# Side-chain substitutions in a minibinder against a clostridial esterase

The surface this minibinder covers, on an esterase from Clostridia, is a patchwork of loops, helices and strands. It presents aromatic rings alongside both acidic and basic side chains.

Target sequence: MMKFELGEKYCWAEQLGSSDQPLPLVILLSGDDSMQQLSEISEMLLPRIEAGMCQPFLITGFGPIDWNRDFSPWYLEGTGGRIFAGKADETLGFMKNTLMPSLQSLFFLKSEVYLVGYSLGGLTALYVHCMLGFTGCGSCSGSLWYPGWLEFLQKHQPSGKVYLSLGGKEEKTKDPLMCEVGTATQKSKEMIAKSAKVTYVKEPGGHFREIPQRIGRAILWLLNP

Starting binder, 63 residues: QLPRNSGASDSDAEQYLRRLRREGVTGITREDLRRVYPGLLDDEDVEDLFQVVKRMNSIKAVD

Folding the sequences together gives this model.
Amino acid sequence: MMKFELGEKYCWAEQLGSSDQPLPLVILLSGDDSMQQLSEISEMLLPRIEAGMCQPFLITGFGPIDWNRDFSPWYLEGTGGRIFAGKADETLGFMKNTLMPSLQSLFFLKSEVYLVGYSLGGLTALYVHCMLGFTGCGSCSGSLWYPGWLEFLQKHQPSGKVYLSLGGKEEKTKDPLMCEVGTATQKSKEMIAKSAKVTYVKEPGGHFREIPQRIGRAILWLLNP
Amino acid sequence: QLPRNSGASDSDAEQYLRRLRREGVTGITREDLRRVYPGLLDDEDVEDLFQVVKRMNSIKAVD
């Protein structure tokens, strides 16, 4: 693992698997515990890479992350008065103008780039992909209940490959916004299918089950030719 | 005091646990987790979140 700083952000990058070819890039939008998640993602994916069932790739993450600020696309006053500051455009700008150029100077990368995120990070992965047009993205248990998301998606159709997943129990919450997540994810799949290759995987359980493995499944699908 | 619920439960759990670690809290119970998300977690959700806490190594699960 390489660790480095870009301005006030800490960054990490790791190559999974050996290759003499330029690597695809996976940007992980999963907060400050992403290094613990990487250990479990590696454990899942390295055997598949060694078996030729997944291509080698570079994976990266950064922080610190204020989830409700950095992983929200616009201002929202949520349930219980929780403030979402809507600064995902700053996160997008950091990735485009600072992180990606730095990684391109440090590693042997091809133009193939994927964003994968969990919860609000999943919503942000989709938002940034719609805005910048990467090779693909993954939204695992993504916060697609977010008010205004479906209206945005209708006007900003993504390209490439899109992986959606959601735990089957997640929509069975009493939270008046999050209870819509099942319907919103299904509608998102239908809208995305008009412009991109999309899949939607229902996972067993709730929001907190097997988070790194859910992310690993998204990466595996996205990297499959 | 423990933070109240929000509409972004995964991000709240990470921020909450990071704050507890900074405050020197070294143990958390399943009942503590219910208080972070009052009325929003059933027993299975609490158990899943408790396993997340156990894996993070920053705060001990003490149930």

Every structure and every verdict on binding here comes from computation, not measurement. Each mutant is built from the current lead, initially the starting binder, and compared with it.

## E14N

E14N is predicted to be neutral. In helix 1 of the binder, the glutamate rests against target W67 and hydrogen-bonds to it, but lies near the like charge of target D33. Asparagine gives up W67 and hydrogen-bonds to D33 instead. The loss and gain may cancel, and the starting design stays.

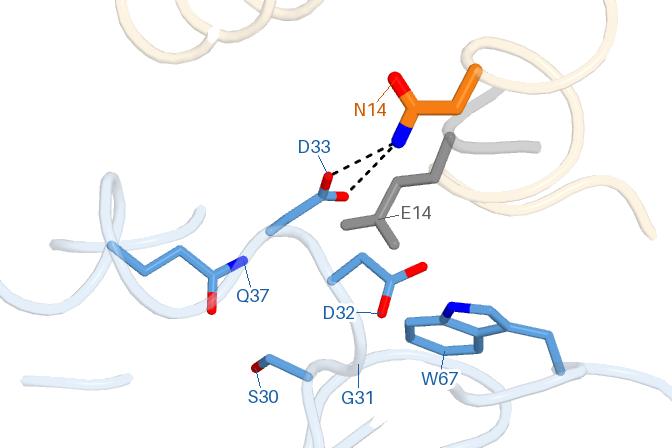
E14N near target D33 and W67, with the old side chain in gray, the new one in orange and target residues in blue. These views use one predicted model apiece and draw its polar contacts as dashes; a bond that most other predictions lack is treated as absent in the text.

## D48E and V52S

Together, D48E and V52S are expected to reduce affinity sharply. In helix 3, binder D48 lies against target F208 and forms a salt bridge with target R209, while binder V52 grazes F208. The mutant cannot be placed reliably on the target, and this pair alone cannot show which substitution is responsible. Neither is kept.

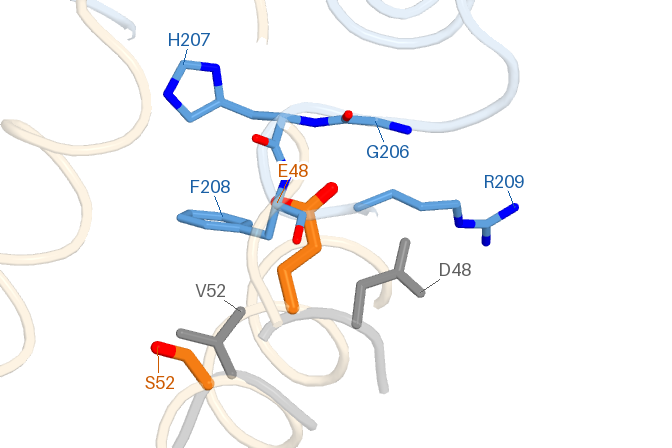
D48E and V52S, laid onto the earlier design's pose, beside target F208 and R209.

## S58I

S58I is predicted to be strongly beneficial. Neither side chain at this binder loop position makes steady contact with the target. Elsewhere, binder E14 is no longer close to target D33, and binder E44 stops leaning on target R209. These shifts do not readily explain so large a gain. The mutant becomes the current lead.

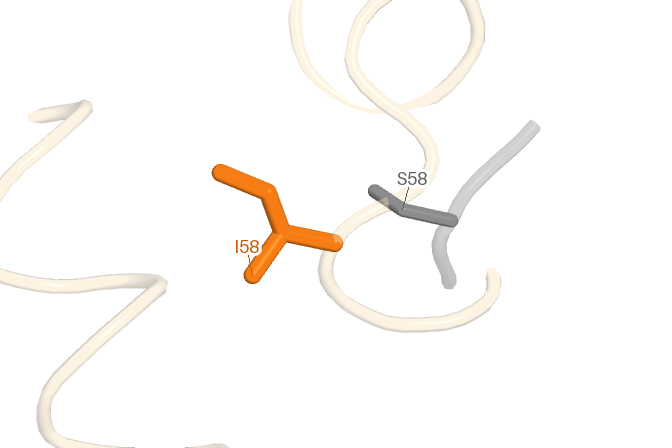
S58I, with no target residue close enough to be drawn.

## Q15S

Predicted binding is essentially unchanged by Q15S. The shorter serine loses a hydrogen bond from helix 1 to target D66. New contacts may compensate: binder S11 meets target L120, binder D12 hydrogen-bonds to target N68, and binder E44 settles back against target R209. The current lead retains Q15.

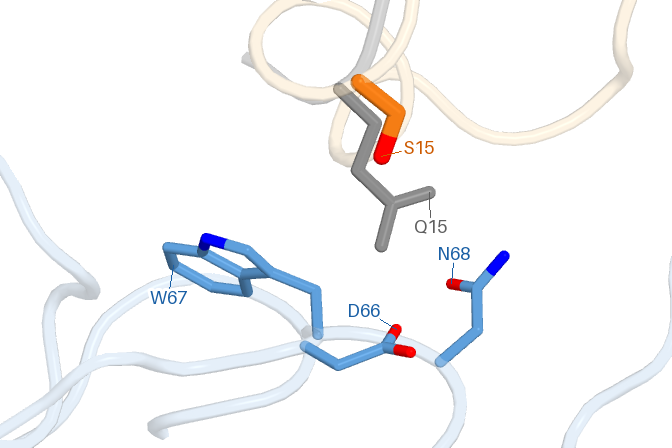
Q15S beside target D66, W67 and N68.

## E14V and D48A

Combining E14V with D48A is predicted to impair binding severely. Valine cannot make the hydrogen bond from binder E14 to target W67, and alanine cannot make the salt bridge from binder D48 to target R209. Either loss could matter, but the mutant has no dependable modelled position to inspect. Both substitutions are dropped.

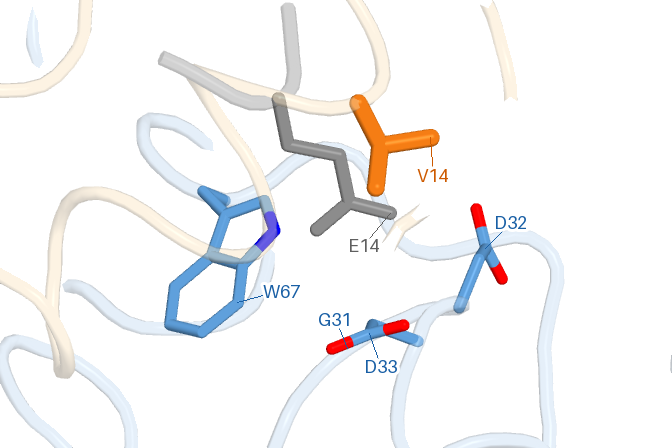
E14V, laid onto the earlier design's pose, near target D32, D33 and W67.

## L41I and D48P

The mutant carrying L41I and D48P is predicted to be highly deleterious. Binder L41, in a loop, only brushes target F208. Proline at binder position 48 removes the charge that pairs with target R209 and may also distort helix 3. That makes D48P a plausible culprit, though the substitutions are not separated and the mutant's placement is uncertain. The current lead stands.

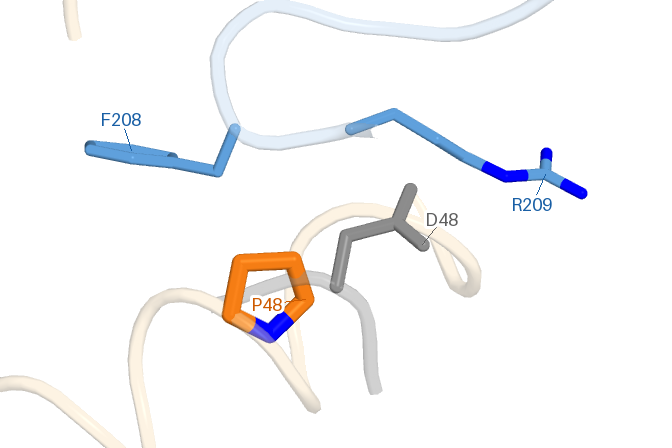
D48P with target F208 and R209.

## R55Q

R55Q is expected to reduce affinity. From helix 3, the arginine stretches across target D33, Q36, Q37 and P212, forming salt bridges with target D33 and E40. Glutamine retains only the contact with Q37. Shorter and uncharged, it seems a poorer match for this acidic patch, and R55 stays.

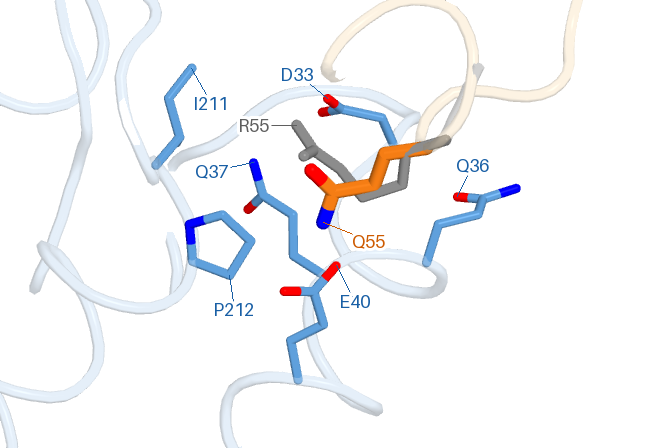
R55Q among target D33, Q36, Q37, E40 and P212.

## S6E and N57G

S6E and N57G together are predicted to improve binding. Both lie in binder loops. Where S6 only skims target R82, E6 engages it through a backbone hydrogen bond, while position 57 has no lasting target contact before or after. Binder E14 and Q15 also gain hydrogen bonds to the target backbone, at D33 and W67 respectively. These bonds may help, but neither substitution can take the credit alone. Both enter the current lead.

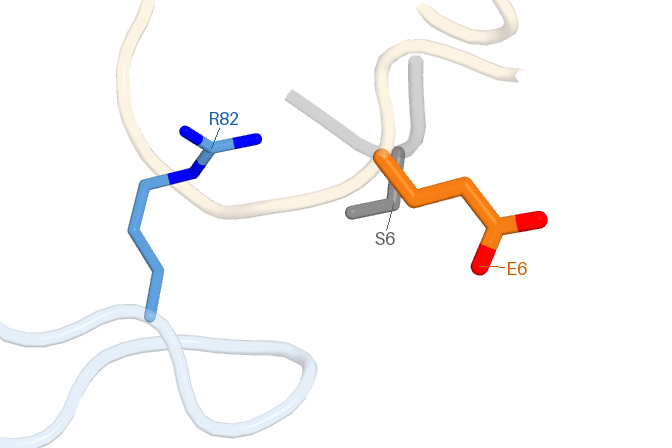
S6E beside target R82.

## D42P

A large drop in affinity is expected from D42P. The binder loop loses its salt bridge to target K169, and proline offers no steady contact in return. Binder D45 also loses its bridge to K169, and binder Q15 lets go of target W67. Despite some new contacts in helix 1, the mutant is set aside. Proline may both remove a useful charge and reshape the loop leading into helix 3.

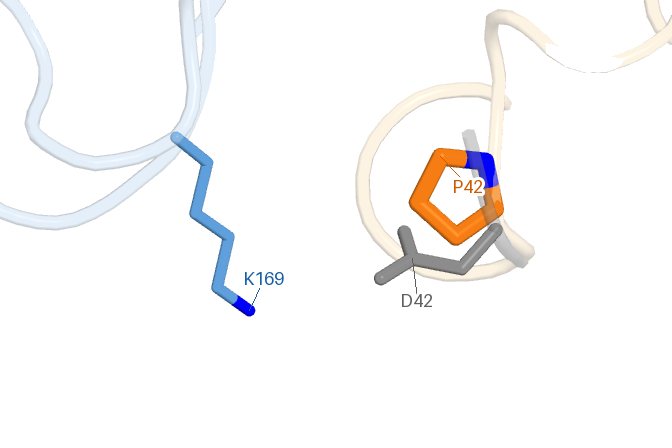
D42P beside target K169.

## D10L

D10L is expected to enhance affinity. The aspartate in helix 1 touches target H207 but sits near the negative charge of target E170. Leucine nestles among target W67, Y118, F208 and I211 and makes a backbone hydrogen bond with H207. Trading charge repulsion for hydrophobic contact probably outweighs the hydrogen bonds that binder E14 loses to the target backbone. The current lead now includes L10.

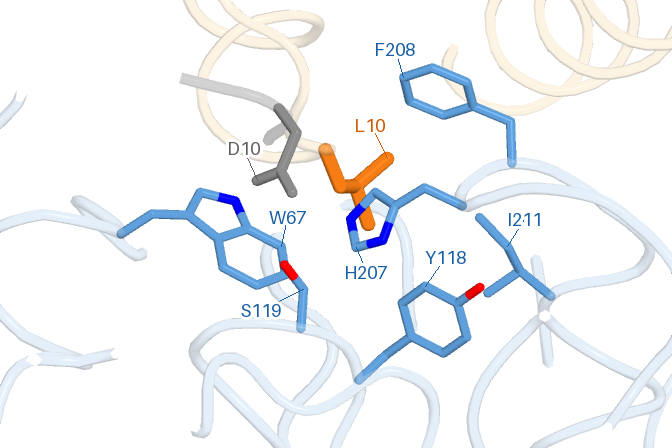
D10L, with the old binder laid onto the new pose, among target W67, Y118, H207, F208 and I211.

## D12T

The predicted effect of D12T is neutral. In helix 1, the aspartate forms a salt bridge with target R82, which threonine scarcely reaches. Binder L10 and A13 also lose touch with target F208, while binder S9 shifts from target M178 to H207. The bridge appears dispensable in this setting, but with no gain, D12 remains.

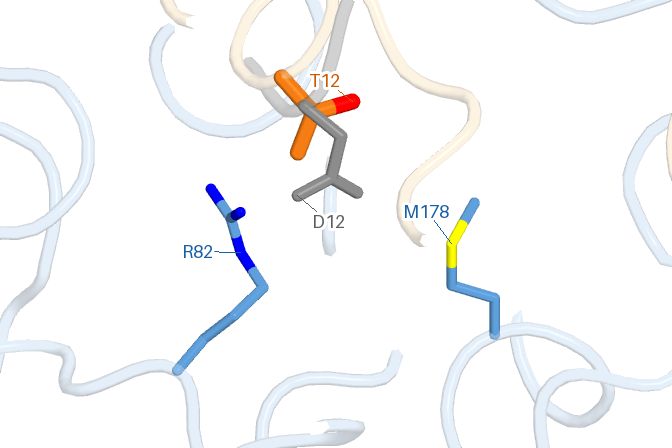
D12T near target R82 and M178.

## L10W

L10W is predicted to be strongly deleterious. Tryptophan keeps the backbone hydrogen bond with target H207 and lies against target S119, H207 and F208, but gives up leucine's contacts with target W67, Y118 and I211. The large ring probably cannot fit where leucine does, which suggests that hydrophobicity alone is not enough. L10 is retained.

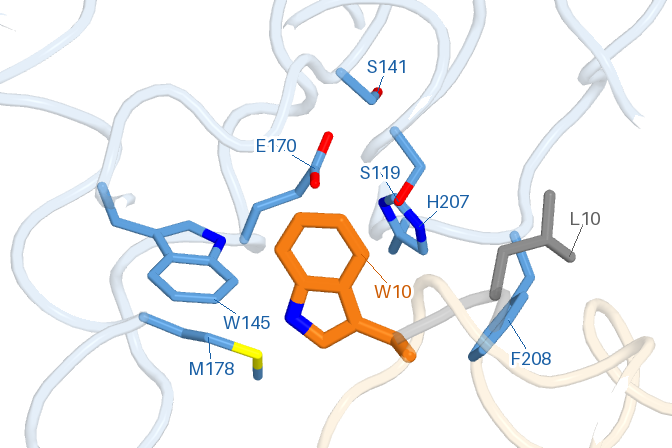
L10W among target S119, H207, F208 and their neighbors.

## R55I

Binding is predicted to suffer with R55I. Isoleucine still touches target Q36 and P212, but loses target Q37 and the salt bridge to target D33. Polar glutamine and nonpolar isoleucine both fall short here, pointing to arginine's charge, reach or both. The current lead keeps R55.

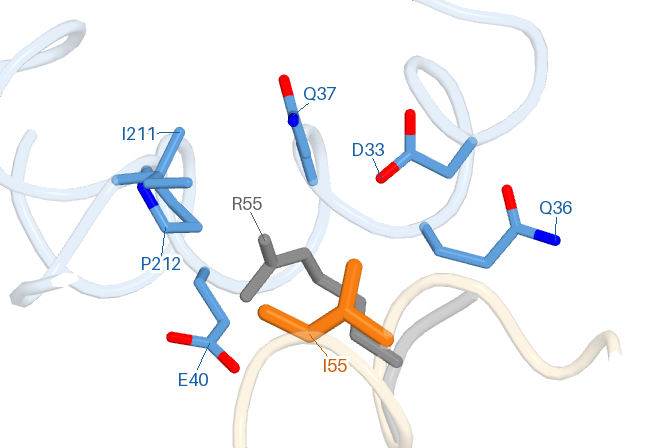
R55I near target D33, Q36, Q37 and P212.

## D48E

On its own, D48E is predicted to impair binding greatly. Like aspartate, glutamate contacts target F208 and R209 and forms a salt bridge with the latter, so the contacts do not explain the result. One extra methylene may strain a closely fitted geometry. The substitution is rejected, and it could be enough to account for the earlier outcome with V52S.

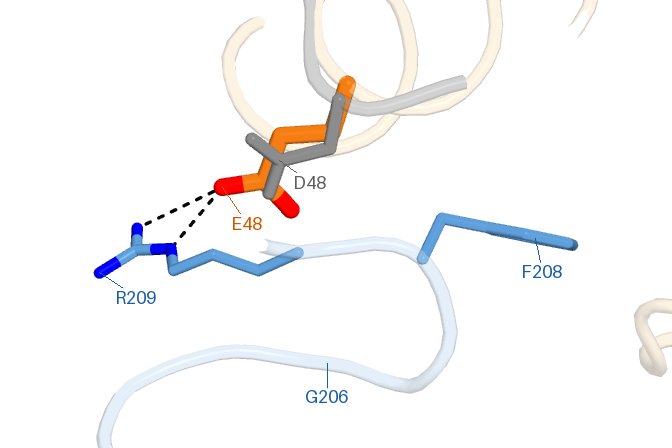
D48E beside target G206, F208 and R209.

## M56R

M56R is predicted to be deleterious. The methionine in helix 3 rests against target D33, whereas arginine hydrogen-bonds to the backbone of target S30. Next door, binder R55 loses its salt bridge to D33. The added positive charge may disturb an existing pairing, and M56 stays.

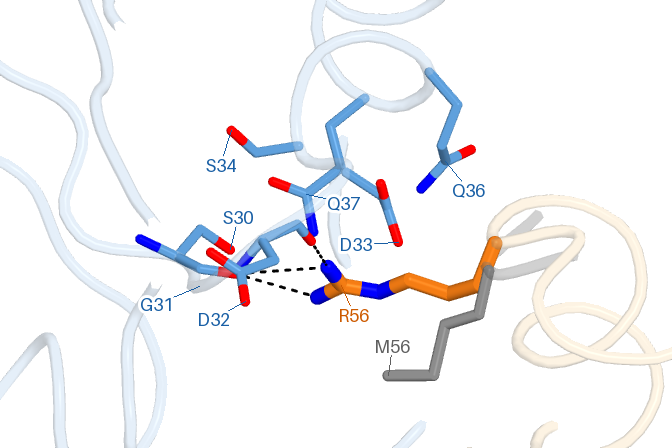
M56R near target S30 and D33.

## D12Y

D12Y is expected to reduce affinity. Tyrosine stays against target R82 without the salt bridge, and binder S9 and A13 lose contact with target M178 and F208 respectively. The neutral D12T mutant shares those losses, so tyrosine's bulk is a likelier cause than the missing charge. The substitution is not carried forward.

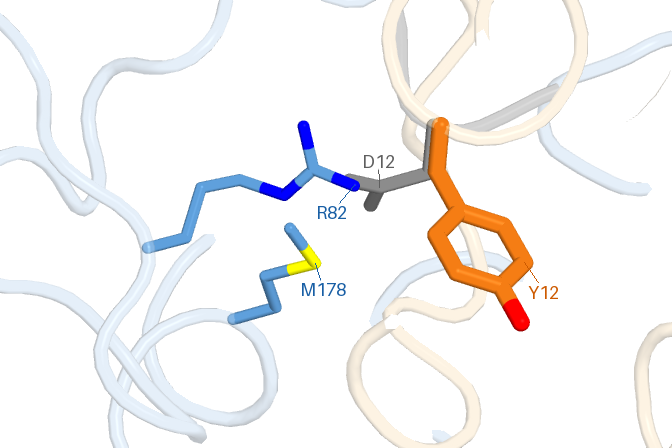
D12Y near target R82 and M178.

## The design with S6E, D10L, N57G and S58I

The best design of the series carries S6E, D10L, N57G and S58I. It is predicted to bind far better than the start, and its interface is modelled with confidence.

Final sequence: QLPRNEGASLSDAEQYLRRLRREGVTGITREDLRRVYPGLLDDEDVEDLFQVVKRMGIIKAVD

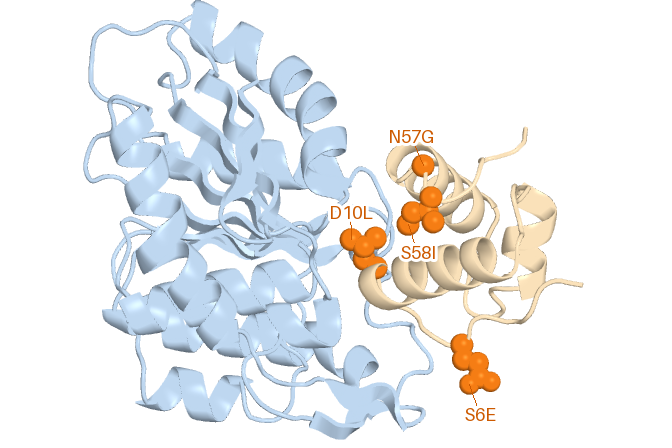
The whole final complex, with the target in pale blue, the binder in pale orange and side chains that differ from the start as orange spheres.

## What this target wants from a binder

The predictions favor a hydrophobic anchor supported by complementary charges. At binder position 10, they prefer a medium-sized aliphatic side chain, leucine, against target W67, Y118, F208 and I211. Binder A13, L49 and V52 add further nonpolar contact with F208.

Facing target K169 and R209, the favored design places acidic residues at binder positions 42, 44, 45 and 48. Position 48 appears to need aspartate specifically. Near target D33, the predictions favor a long, positive arginine at binder position 55, with methionine rather than a second arginine beside it. They also favor I58 and the E6 and G57 pair in the binder's loops, for less clear reasons.

The binder's E14N, Q15S and D12T are each predicted to be tolerated. The changes to avoid, by the same predictions, are bulky aromatics at positions 10 and 12, proline at 42, uncharged replacements for R55, and even a conservative substitution at D48.